The target is a gp53-like domain-containing protein from Xenorhabdus, possibly just one domain of it.

Target sequence: MRNFESQLTESGYQKLPSGLIIQWGRVHGETATLGAGKNDWYQSQRMFAFPIQFPSKCISLTNSVLNGGTSRQWVLIAITKIVDQKSAELLIQSLYEPSYPPVVTYMAIGY

Starting binder: MNTLEELMEEFYKQLEQQQELIDFLEEAAKEEGEAIGYVLEMLREAQKNMKQNKKQLEEAEKNQ

Every structure and binding effect here is a computer prediction, not a measurement.

In the binder's second helix, Leu57 rests against the target's Val75, Leu76 and Ile77. Briefly: tyrosine in place of Leu57, and binding?

Prediction: Impairs it. No reliable bound arrangement emerges, perhaps because the ring is too bulky for this patch. The starting binder remains the current lead, on which edits are made until a design beats it.

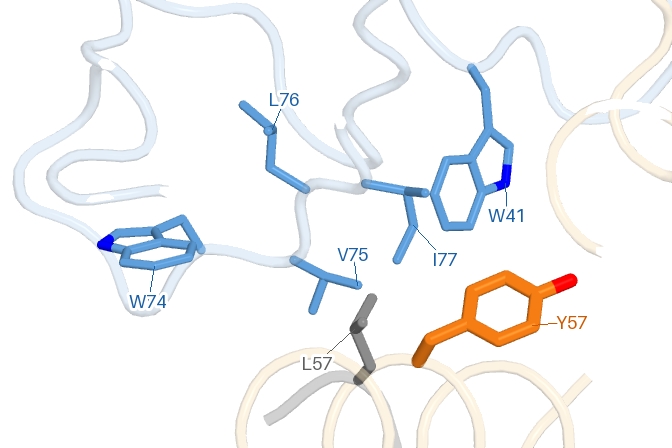
Tyrosine in place of Leu57 (old side chain gray, new orange), with the target's Val75, Leu76 and Ile77 in blue. In every panel, a dashed line is a polar contact in that particular model; only those that persist from model to model count as bonds in the text.

Ala28, in the binder's first helix, has no lasting contact with the target. What does leucine in place of Ala28 do to affinity?

Prediction: Raises it, making this the current lead. Leucine grazes the target's Leu16 and Leu20, probably covering greasy surface that alanine cannot reach.

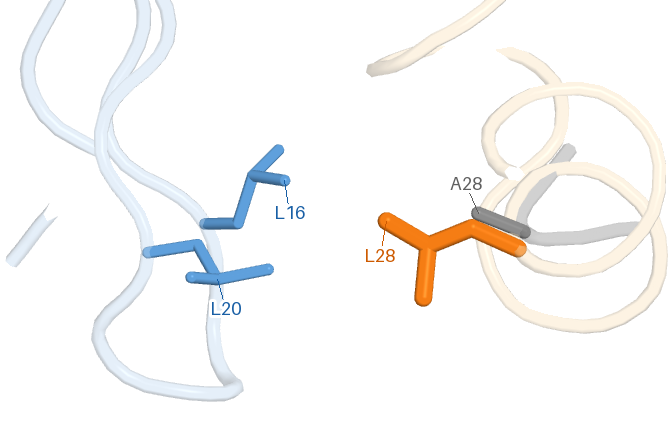
Leucine in place of Ala28, with the target's Leu16 and Leu20.

The binder's Gln14, in the first helix, hydrogen-bonds to the target's Asn63 and the backbone of Ala78 and Thr80. Would asparagine in place of Gln14 likely compromise the binder's hold?

Prediction: Unlikely; the hold would probably tighten, and the edit is kept. Asparagine bonds to the backbone of the target's Asn63, while the binder's Gln52 picks up the target's Trp74. The shorter amide may fit more comfortably.

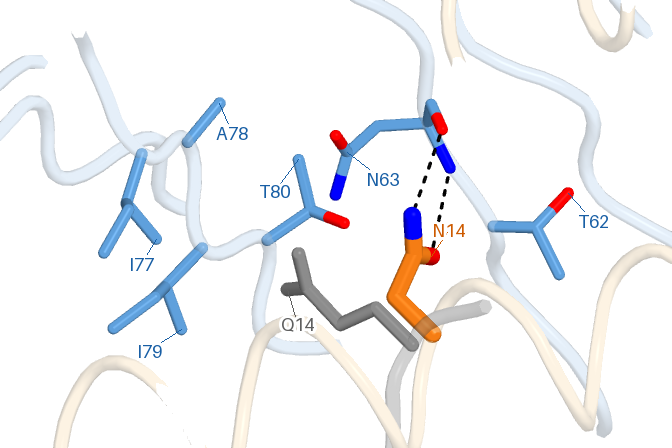
Asparagine in place of Gln14, with the target's Asn63, Ala78 and Thr80.

The binder's Asn53, in the second helix, touches the target's Val65 and hydrogen-bonds to the backbone of Trp74 and Leu76. Briefly: aspartate in place of Asn53, and binding?

Prediction: Impairs it severely. Those bonds vanish, leaving only a glancing contact with Val65. Aspartate cannot donate hydrogen bonds as the amide does, and its charge is probably costly to bury.

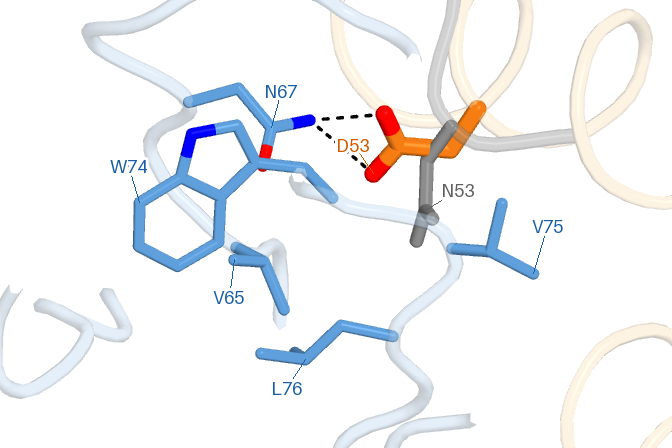
Aspartate in place of Asn53, with the target's Val65, Trp74 and Leu76.

In the current lead, Leu57 meets the target's Trp41 as well as Val75, Leu76 and Ile77. What does tyrosine in place of Leu57 do to affinity here?

Prediction: Lowers it sharply. The complex cannot be modelled with confidence, which again suggests crowding.

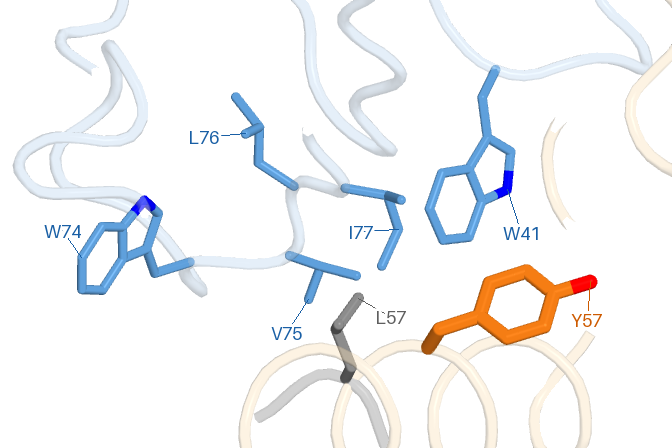
Tyrosine in place of Leu57, with the target's Trp41, Val75, Leu76 and Ile77.

Met1, at the binder's unstructured tip, lies against the target's Gly37. Would leucine in place of Met1 likely weaken the hold?

Prediction: Unlikely; it would probably tighten, and this design becomes the current lead. Leucine settles on the target's Ile79, plausibly a better hydrophobic partner than glycine.

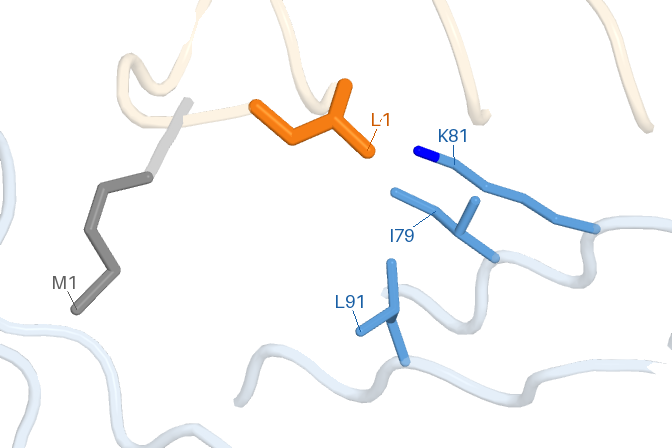
Leucine in place of Met1, with the old binder overlaid on the new pose, near the target's Ile79, Lys81 and Leu91.

With Leu1 installed, the binder's Leu57 still touches the target's Trp41, Val75, Leu76 and Ile77. Briefly: tyrosine in place of Leu57, and binding?

Prediction: Impairs it greatly. No dependable pose is found; the new tip apparently does nothing to accommodate the ring.

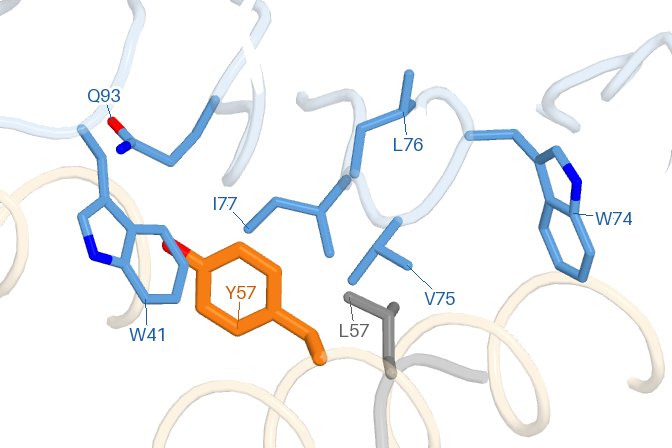
Tyrosine in place of Leu57, with the target's Trp41, Ile77 and Gln93.

The binder's Tyr38, in the second helix, leans on the target's Leu8 and Trp24. What does tryptophan in place of Tyr38 do to affinity?

Prediction: Nothing meaningful; affinity holds steady, and tyrosine stays. Tryptophan meets the same partners, so either aromatic ring seems to serve.

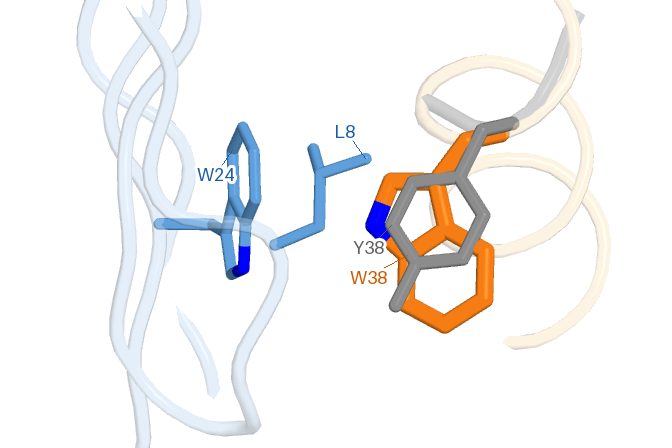
Tryptophan in place of Tyr38, with the target's Leu8 and Trp24.

Early in the first helix, the binder's Leu7 contacts the target's Gln93. Would methionine in place of Leu7 likely compromise the hold?

Prediction: Yes, likely. Methionine meets the target's Leu76 and Ile77 instead, while the binder's Asn53 loses its bond to the target's Trp74 and Leu57 leaves the target's Trp41. The longer chain may unsettle its neighbors.

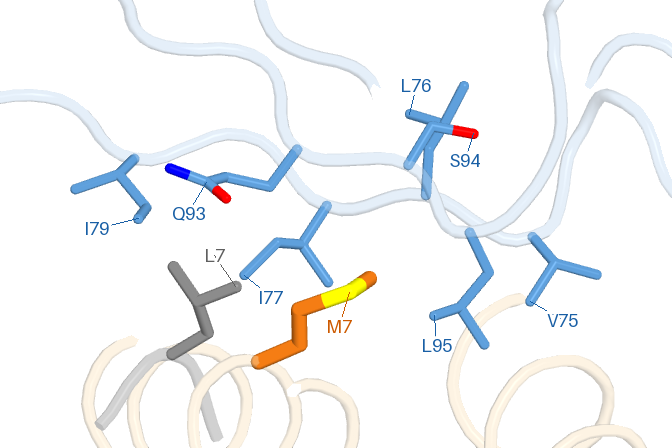
Methionine in place of Leu7, with the target's Leu76, Ile77 and Gln93.

The binder's Asn14 hydrogen-bonds to the target's Asn63, including its backbone. Briefly: phenylalanine in place of Asn14, and binding?

Prediction: Impairs it badly, leaving no trustworthy pose. A large nonpolar ring cannot make those bonds and probably lacks room.

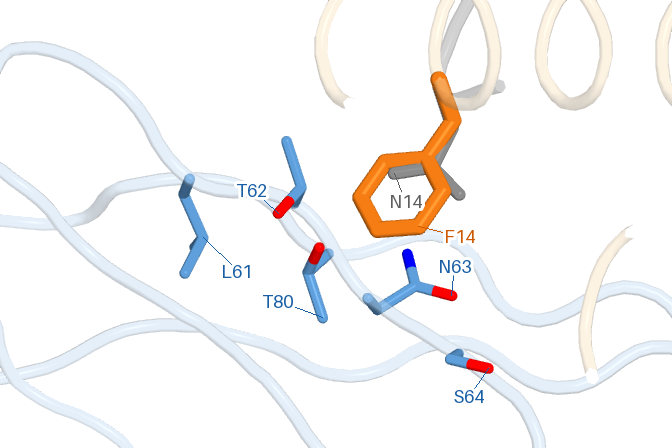
Phenylalanine in place of Asn14, overlaid on the earlier design's pose, with the target's Thr62, Asn63 and Ser64.

The binder's Leu25, in the first helix, sits against the target's Ile22. What does phenylalanine in place of Leu25 do to affinity?

Prediction: Nothing meaningful, so leucine stays. The ring also reaches the target's Ile109, but the binder's Leu21 and Val39 lose the target's Met107 and Trp24, respectively. Gains and losses may cancel.

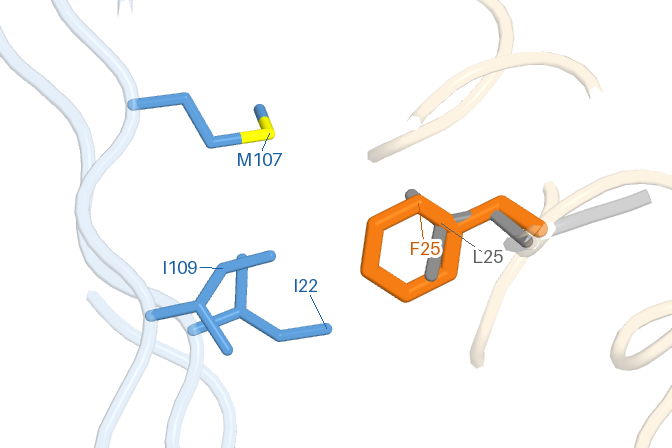
Phenylalanine in place of Leu25, with the target's Ile22, Met107 and Ile109.

Glu10, in the binder's first helix, lies along the target's Ile79. Would aspartate in place of Glu10 likely loosen the hold?

Prediction: Yes, probably. Aspartate only skims Ile79. Since the charge is unchanged, glutamate's extra length seems to be what matters.

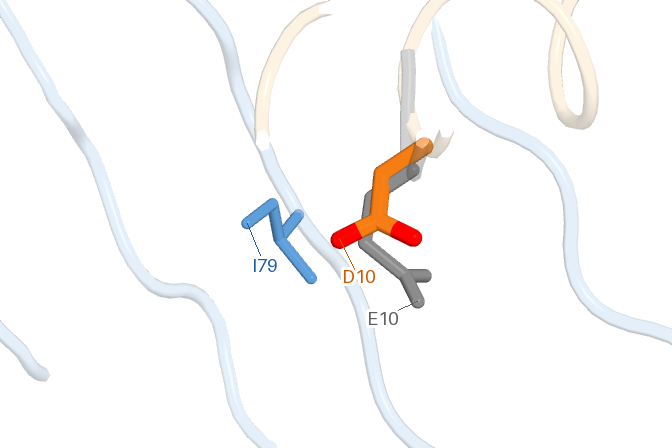
Aspartate in place of Glu10, with the target's Ile79.

Gln64, the binder's last residue, just brushes the target's Leu95. Briefly: glycine in place of Gln64, and binding?

Prediction: Impairs it. That contact goes, and the binder's Leu57 slips off the target's Trp41 and Leu76. So faint a touch hardly explains the result; glycine may fray the helix end.

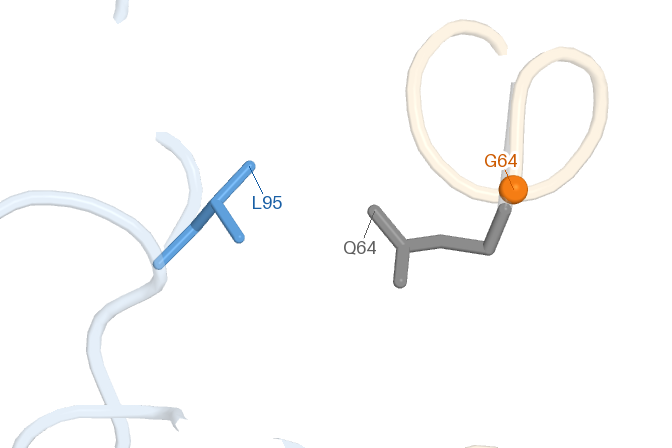
Glycine in place of Gln64, with the target's Leu95.

The binder's Leu28 lightly touches the target's Leu16. What does glutamate in place of Leu28 do to affinity?

Prediction: Lowers it steeply. Glutamate grazes the target's Leu16, Pro17 and Ser18, and the binder's distant Asn53 loses its bond to the target's Trp74. Charge probably suits this greasy spot poorly.

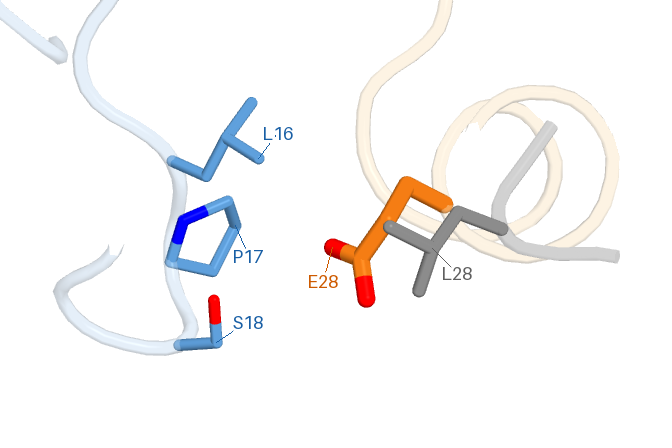
Glutamate in place of Leu28, with the target's Leu16, Pro17 and Ser18.

The binder's Leu1 rests on the target's Ile79. Would isoleucine in place of Leu1 likely compromise the hold?

Prediction: Yes, it likely would. Isoleucine keeps that contact, but the binder's Leu4 and Leu57 lose the target's Trp41, which Leu7 picks up. Branching nearer the backbone may shift how the binder sits.

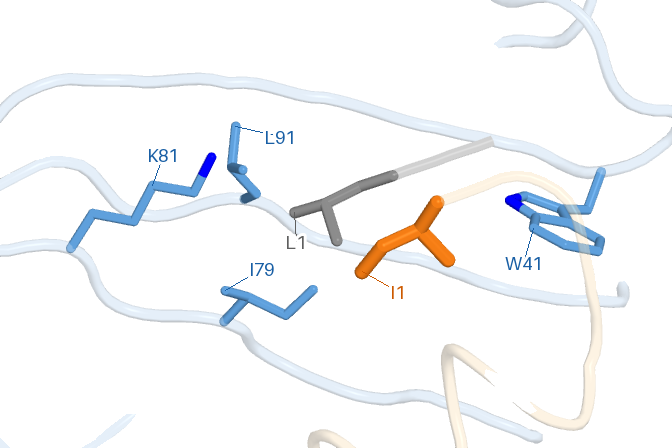
Isoleucine in place of Leu1, with the target's Trp41 and Ile79.

Late in the first helix, the binder's Glu32 touches the target's Pro17. Briefly: tyrosine in place of Glu32, and binding?

Prediction: Improves it, giving a new current lead. Tyrosine spans the target's Phe4, Leu16 and Pro17, and the binder's Ala35 also gains Phe4. The ring likely covers this nonpolar patch better than a carboxylate does.

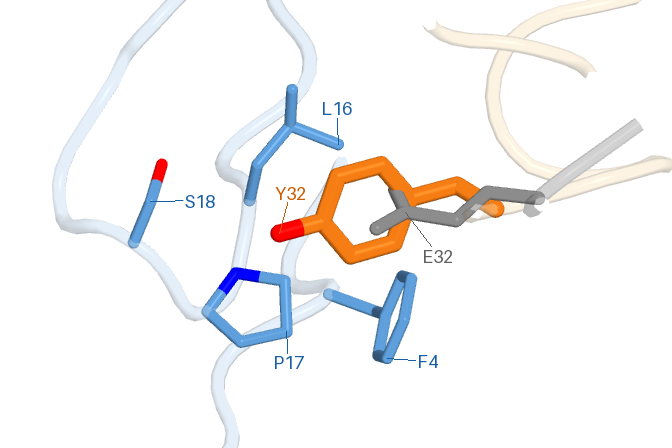
Tyrosine in place of Glu32, with the target's Phe4, Leu16 and Pro17.

With Tyr32 present, the binder's Leu57 contacts the target's Val75, Leu76 and Ile77. What does tyrosine in place of Leu57 now do to affinity?

Prediction: Lowers it greatly. Tyrosine keeps those partners and even hydrogen-bonds to Leu76's backbone, but the binder's Gln52 and Asn53 lose the target's Trp74. Fitting the ring in seems to displace its neighbors.

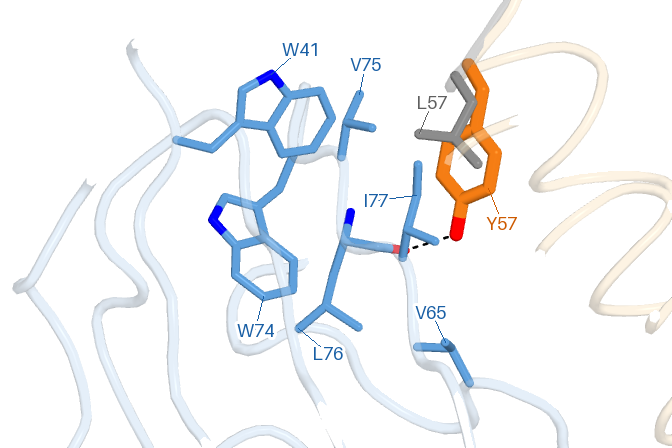
Tyrosine in place of Leu57, with the target's Trp74, Val75, Leu76 and Ile77.

The binder's Met42, in the second helix, sits on the target's Trp24. Would tryptophan in place of Met42 likely weaken the hold?

Prediction: Yes, probably. Tryptophan adds the target's Thr105, Tyr106 and Met107, so the contacts alone do not explain the decline; the rigid ring may fit awkwardly.

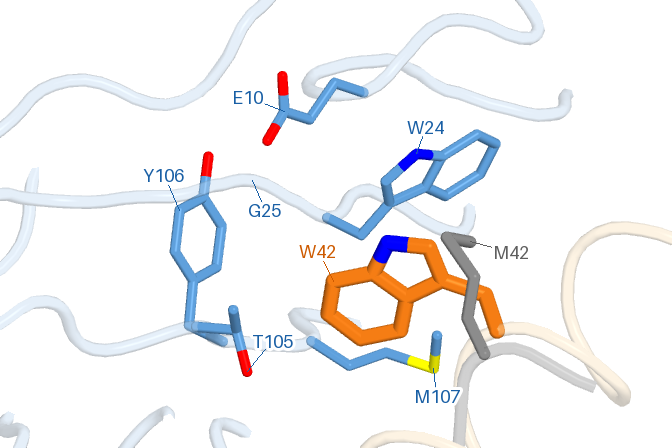
Tryptophan in place of Met42, with the target's Trp24, Thr105, Tyr106 and Met107.

The best design overall carries Leu1, Asn14, Leu28 and Tyr32. It has a confidently modelled interface and is predicted to bind far better than the starting binder.

Final binder: LNTLEELMEEFYKNLEQQQELIDFLEELAKEYGEAIGYVLEMLREAQKNMKQNKKQLEEAEKNQ

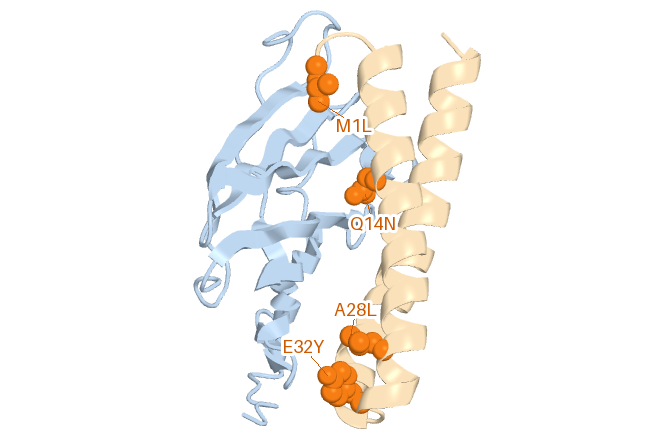
The final complex, with the target pale blue, the binder pale orange and the changed side chains as orange spheres.

What does this target want from a binder? The predictions favor nonpolar cover: binder Leu28 and Tyr32 over the target's patch of Phe4, Leu16 and Pro17, Leu57 on its Val75 to Ile77, and Leu1 on its Ile79. Binder Leu21, Val39 and Leu43 cover the target's Met107, though they go untested. Where the target offers backbone, the predictions favor small neutral amides: binder Asn14 for its Asn63, and binder Asn53 for its Trp74 and Leu76.

On the binder, positions 25 and 38 tolerate larger rings without predicted gain, while Leu7, Glu10, Met42 and Gln64 fare better than the replacements tried. The predictions argue against isoleucine at position 1 and, most strongly, against negative charge at 28 or 53 and bulky rings at 14 or 57, even when a ring adds a hydrogen bond.